Biochemist: The target is a DUF6265 domain-containing protein from Bacteroidota: MKIGIYKSSNIKILSAICLLFLLASCNENKTSKLDFFVGTWKKEGKEQYEFWEKHPKGGLVGYSYKLVKHKKIISETLTIKNVGDHLVYGATVLNQNDGKTIEFILNPDNNEYLSFENINHDFPKKIQYKRIDTDRIKVSVLGKNDKGFSYIQIKQPTIN

The starting minibinder is: MEEEEKKQVKLIMDLMKKAVIKAKGDNVYVYGKENILFLIFYLLLALFPDADVRVLPKGKNLYAKMSKKIYKELLETYKEEYG

Structural biologist: All structures and binding effects here are computed predictions, not measurements.

Biochemist: The first step is Y42→F + K60→W. Binder Y42 hydrogen-bonds to target E53 and rests on V61, G62 and Y63; binder K60's backbone bonds to target K57. What happens?

Structural biologist: The variant badly underperforms the starting design in silico, so the start remains the parent. The model cannot place the variant reliably, leaving no contacts to implicate either change.

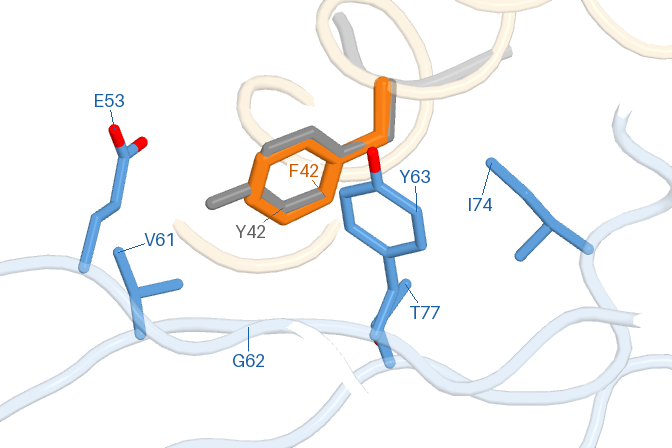
Y42→F, with the old side chain gray, the new one orange, and target residues including E53, V61 and Y63 blue. Only one of the repeated predictions is pictured each time, with dashes for its possible hydrogen bonds; the discussion ignores those that don't recur across predictions.

Biochemist: What about L39→Q + Y82→F? L39, on the binder's second helix, touches target T77 and L94. Y82, on its third, has no lasting target contact.

Structural biologist: This is a far better predicted binder and becomes the parent. Q39 keeps only the L94 contact. Binder E2 and E4 gain salt bridges to target K69 and K66, while binder E5 loses its bridge to K71. Glutamine may suit this partly polar patch, but neither change is isolated.

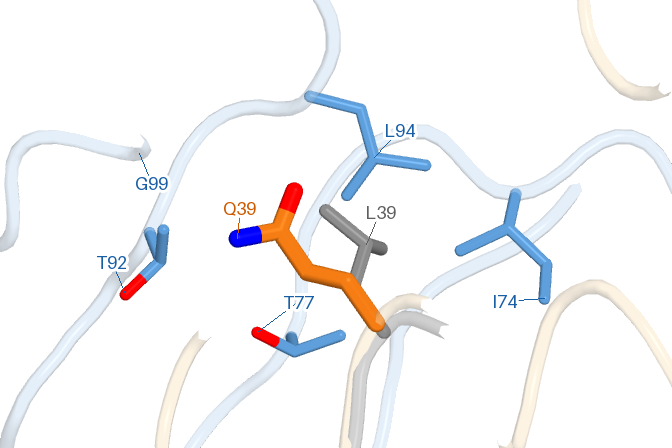
L39→Q beside target T77, T92 and L94.

Biochemist: Next is L11→Y + F38→L. L11, on the first helix, meets target L94, while F38 lies against target H55, P56 and V61.

Structural biologist: The pair is expected to reduce affinity sharply. Y11 keeps L94 and adds a hydrogen bond to target N95's backbone, but L38 reaches only V61, and several contacts near the binder's N-terminus disappear. Leucine may be too small to replace the ring.

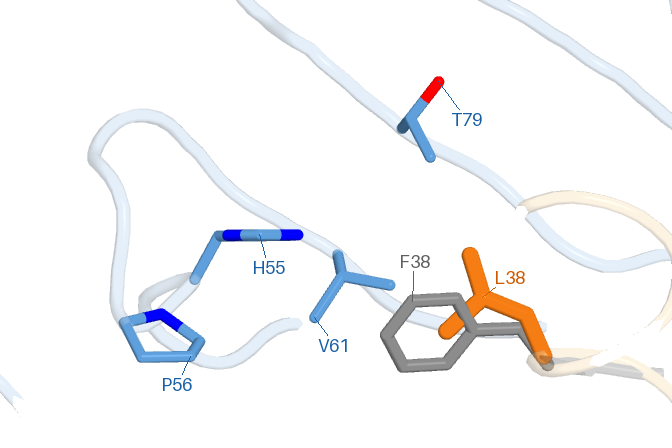
F38→L near target H55, P56 and V61.

Biochemist: And E5→K + I36→K? E5 leans on target K71, and I36 has no regular target partner.

Structural biologist: By the model, binding is much less likely. K5 loses its contact, K36 only grazes target D98 and G99, and the bridges to target K66 and K69 vanish. Extra positive charge plausibly sits badly beside those lysines.

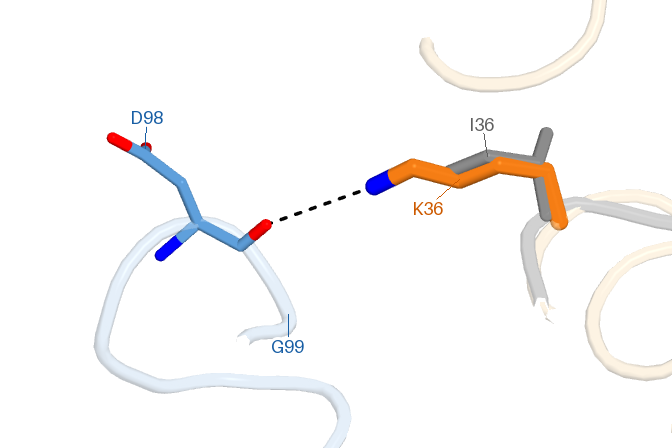
I36→K beside target D98 and G99.

Biochemist: How does Y42→V + L62→Y fare? Y42 bonds to target E53 and covers V61 through Y63; binder L62, on a strand, touches target P56 and K57.

Structural biologist: It is a poorer predicted binder. V42 meets target Y63, I74 and T77, and Y62 hydrogen-bonds to K57. The binder shifts, losing its packing against target H55 and its bridge to K81, perhaps because valine leaves the ring's space unfilled.

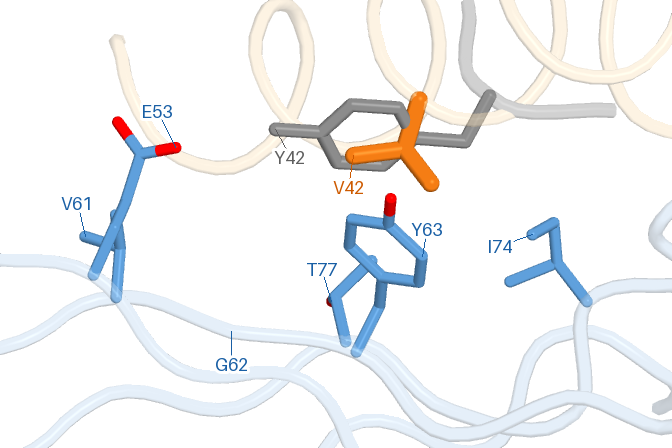
Y42→V among target E53, Y63, I74 and T77.

Biochemist: Take Q8→F + E34→N. Q8 hydrogen-bonds to the target backbone at K72 and I74 and touches I73. E34 hydrogen-bonds to target H55, rests against it and pairs with K81.

Structural biologist: That greatly underperforms in silico, with no trustworthy placement on the target. Phenylalanine's side chain cannot make glutamine's hydrogen bonds, and asparagine lacks glutamate's charge and reach, so either could be responsible.

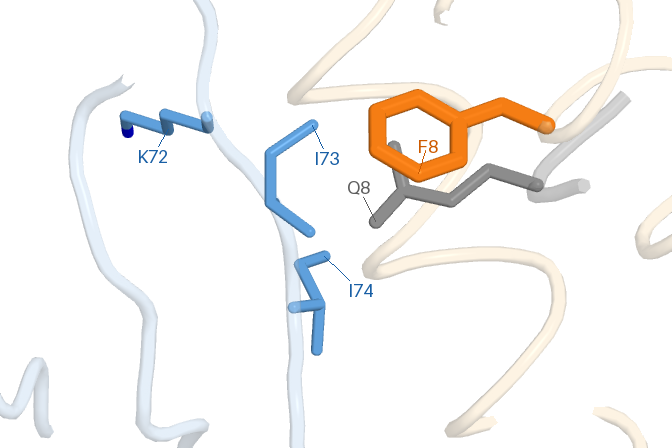
Q8→F, overlaid on the parent's pose, beside target K72, I73 and I74.

Biochemist: What of F38→N + G59→E? F38 covers target H55, P56 and V61, while G59, in a binder loop, skims target K57.

Structural biologist: Expected affinity drops steeply. N38 merely brushes target V61, T77 and T79, and E59 finds no stable partner. The bridge to target K71 returns, but those to K66 and K69 go. As with leucine, losing the broad aromatic face is a likely cost.

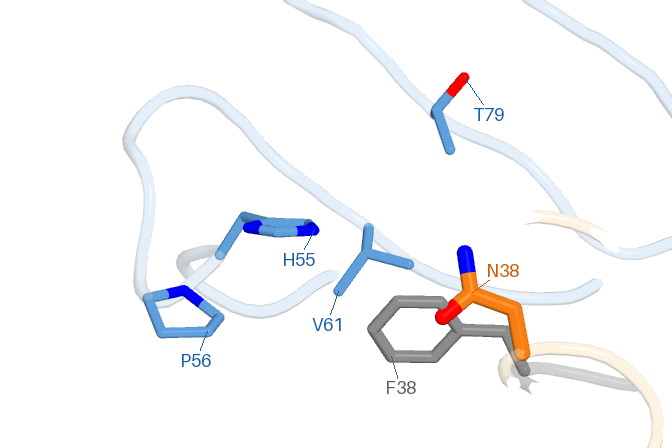
F38→N near target H55, P56, V61 and T79.

Biochemist: Then E4→D + Y42→F? E4 pairs with target K66 and touches I73; Y42 has its bond to target E53 and its ring contacts.

Structural biologist: Predicted binding is about the same, and the parent stays. D4 keeps both contacts, and F42 still covers target V61, G62 and Y63 without bonding to E53. The ring apparently matters more than the hydroxyl. That casts suspicion on K60→W in the first step, although the parent differs.

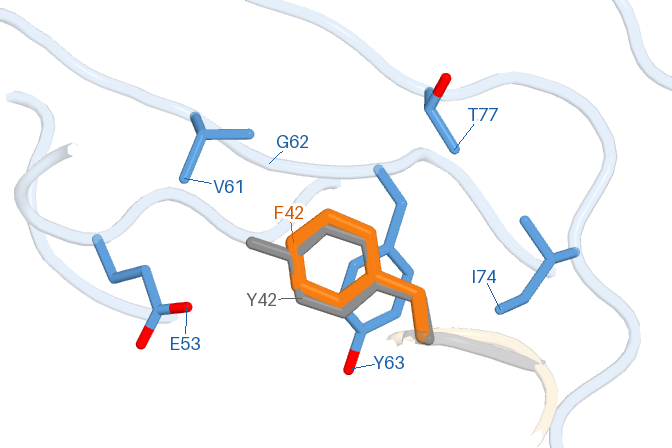
Y42→F beside target E53, V61, G62 and Y63.

Biochemist: Consider E34→K + K60→R. E34 engages target H55 and K81, and K60 has its backbone bond to target K57.

Structural biologist: The variant is far less likely to bind, by the model, and has no dependable bound arrangement. Lysine at 34 would put like charges together at target K81, a plausible cause, though the arginine may contribute.

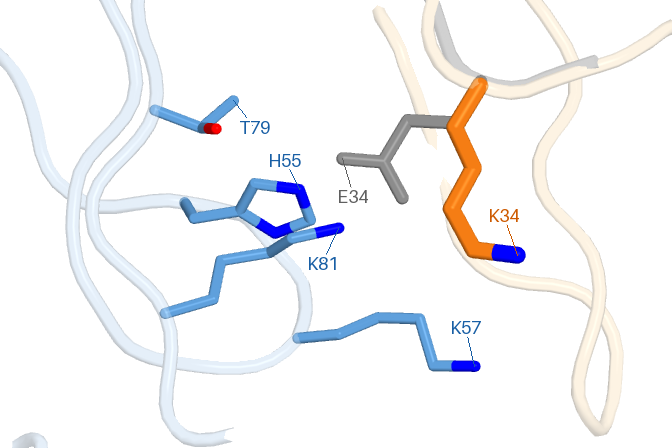
E34→K, overlaid on the parent's pose, near target H55 and K81.

Biochemist: What follows from Q39→L + L62→T? Q39 touches target L94, and L62 lies against target P56 and K57.

Structural biologist: A much poorer predicted binder. L39 regains target T77 and T62 hydrogen-bonds to K57, while binder E34 gains a bridge to K57 and stops packing against target H55. This fits a preference for glutamine at 39, but losing leucine's packing at 62 could also explain it.

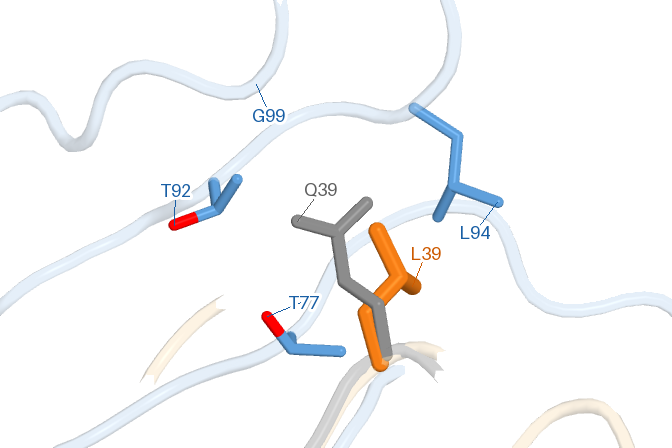
Q39→L beside target T77, T92 and L94.

Biochemist: How about N35→V + I70→T? N35 hydrogen-bonds to the backbone of target G99; I70, on the third helix, makes no persistent target contact.

Structural biologist: These changes are expected to enhance affinity, and both carry into the new parent. V35 trades the hydrogen bond for packing against target T92, while T70 stays out of contact. Valine's fit against threonine's methyl group may help, though the credit belongs to the pair.

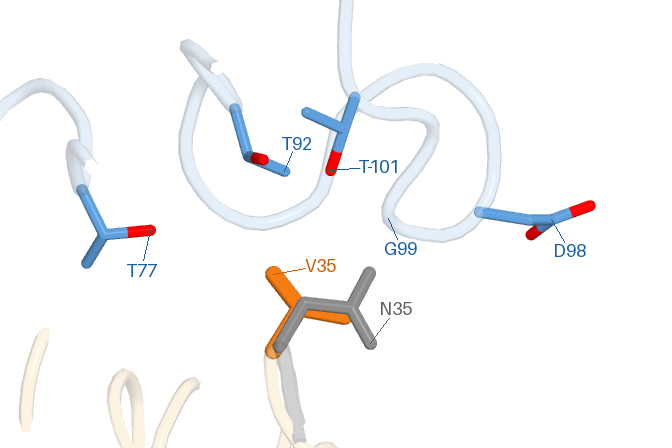
N35→V near target T92, G99 and T101.

Biochemist: Next comes Q39→Y + K60→Y. Q39 rests on target L94, and K60 bonds through its backbone to target K57.

Structural biologist: It underperforms the new parent in silico. Y39 spreads over target E76, T77, T92 and L94, bonding to the backbone of the last two. Y60 keeps its backbone bond, and binder L15 reaches L94. These added contacts do not explain the decline.

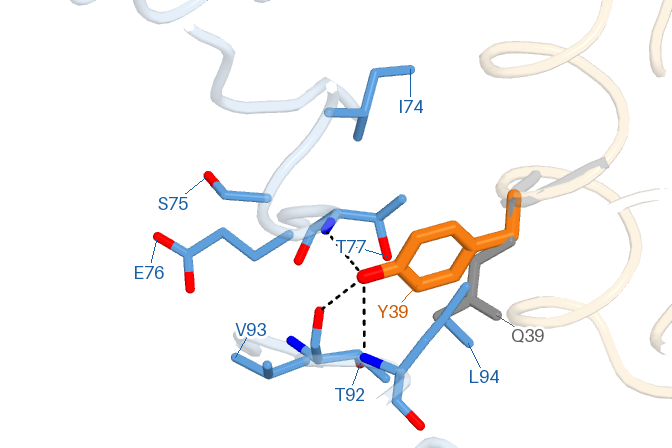
Q39→Y among target E76, T77, T92 and L94.

Biochemist: And Q8→N + Y42→R? Q8 holds the target backbone at K72 and I74, while Y42 sits over target V61 through Y63 and bonds to E53.

Structural biologist: Binding becomes far less likely, by the model, which finds no convincing way to seat the variant. Asparagine may be too short for those backbone bonds, and flexible, charged arginine may replace a ring poorly.

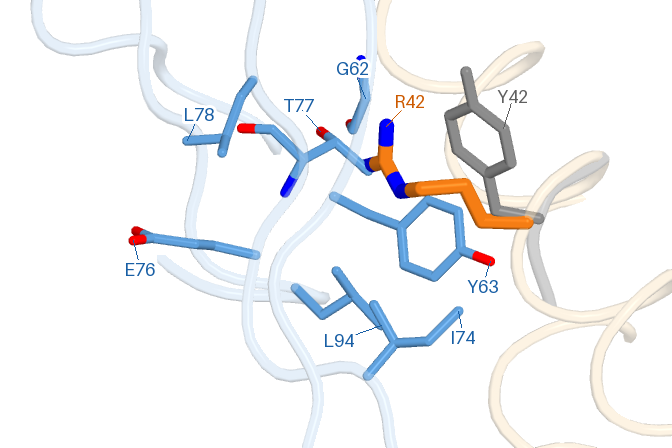
Y42→R, overlaid on the parent's pose, near target Y63, I74 and T77.

Biochemist: What does E34→Y + K60→D do? E34's target partners are H55 and K81; K60's is K57.

Structural biologist: It is expected to reduce affinity greatly. Y34 hardly reaches H55, and D60 only brushes K57. New hydrogen bonds from binder Q39 to target T77 and from binder G59's backbone to K57 apparently cannot compensate. Losing the acid at 34 is again a likely cause.

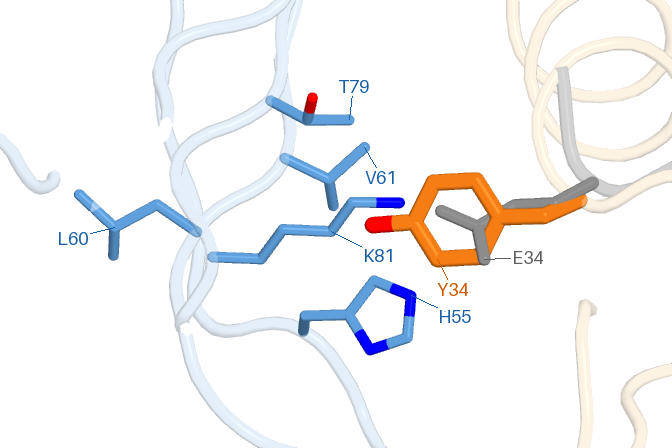
E34→Y beside target H55, T79 and K81.

Biochemist: Now K18→Q + Y42→H. K18 grazes target D98, and Y42 contacts target E53, V61, G62 and Y63.

Structural biologist: This is a poorer predicted binder. Q18 has no consistent contact, and H42 keeps the E53 bond, G62 and Y63 but loses V61. Binder Q39 and G59 gain the same bonds as in the previous step. The smaller, more polar ring probably covers the patch less well.

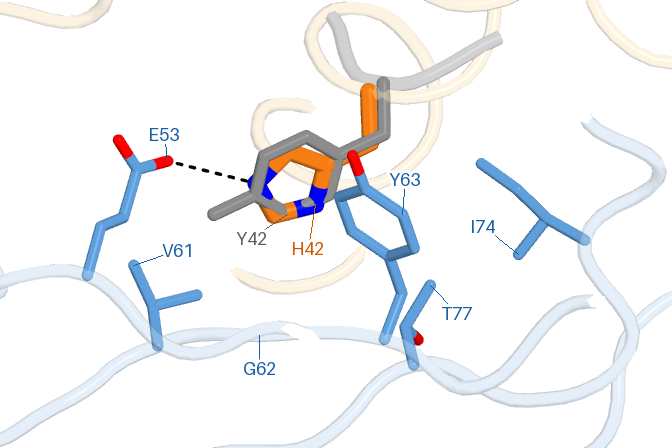
Y42→H near target E53, V61, G62 and Y63.

Biochemist: What about A19→S + K60→D? A19, in a loop, has no sustained target contact, and K60 makes its backbone bond to target K57.

Structural biologist: It roughly matches the parent in silico and is not carried forward. S19 remains out of contact, and D60 keeps the bond, which needs no particular side chain. Since aspartate is tolerated here, E34→Y is the likelier cause of the earlier loss.

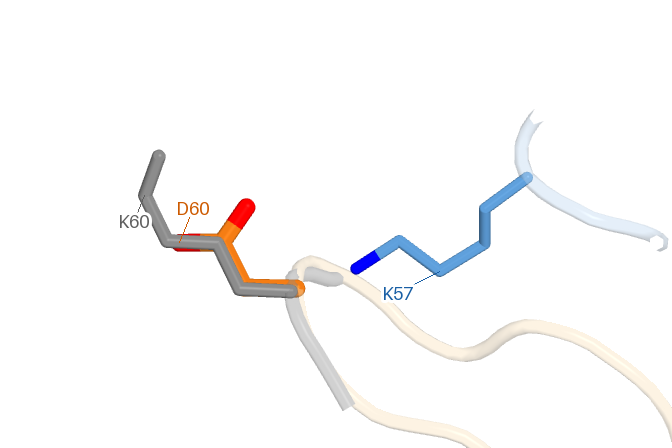
K60→D beside target K57.

Biochemist: Which design ranks highest overall?

Structural biologist: The one carrying N35→V + L39→Q + I70→T + Y82→F, a far better predicted binder than the start, with a confidently modelled interface: MEEEEKKQVKLIMDLMKKAVIKAKGDNVYVYGKEVILFQIFYLLLALFPDADVRVLPKGKNLYAKMSKKTYKELLETYKEEFG

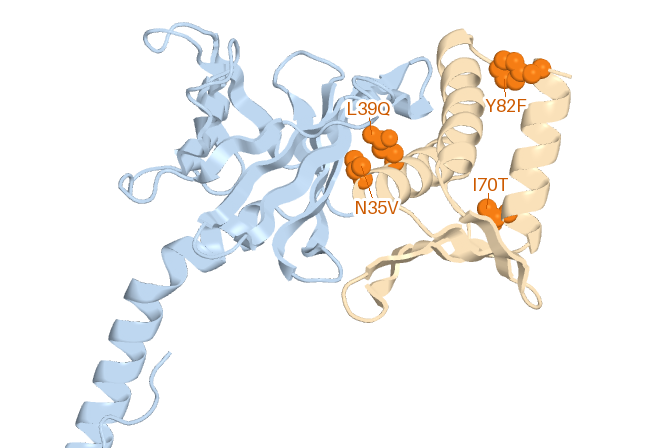
The final complex, with the target pale blue, the binder pale orange and side chains that differ from the start as orange spheres.

Biochemist: So what does this target want from a binder?

Structural biologist: The predictions favor a helix laying aromatic rings on the target's strands: phenylalanine at 38 against target H55, P56 and V61, and tyrosine or phenylalanine at 42 over target V61 through Y63. Binder L43 and A46 add nonpolar packing on target I74, and glutamate at 34 engages target H55 and K81. Valine at 35 and glutamine at 39, facing target T92 and L94, also appear favored, though each arrives with a companion change.

Near the binder's N-terminus, the favored design has acids at 2 and 4 for target K69 and K66, with aspartate tolerated at 4, and Q8 bonding to the target backbone. It also keeps L62 against target K57.

The predictions disfavor smaller or nonaromatic residues at 38 and 42, replacing E34 or Q8, leucine or tyrosine at 39, lysines at 5 and 36 together, and possibly bulky residues at 60. Because every step pairs changes, these preferences are inferences, and extra contacts alone do not guarantee better predicted binding.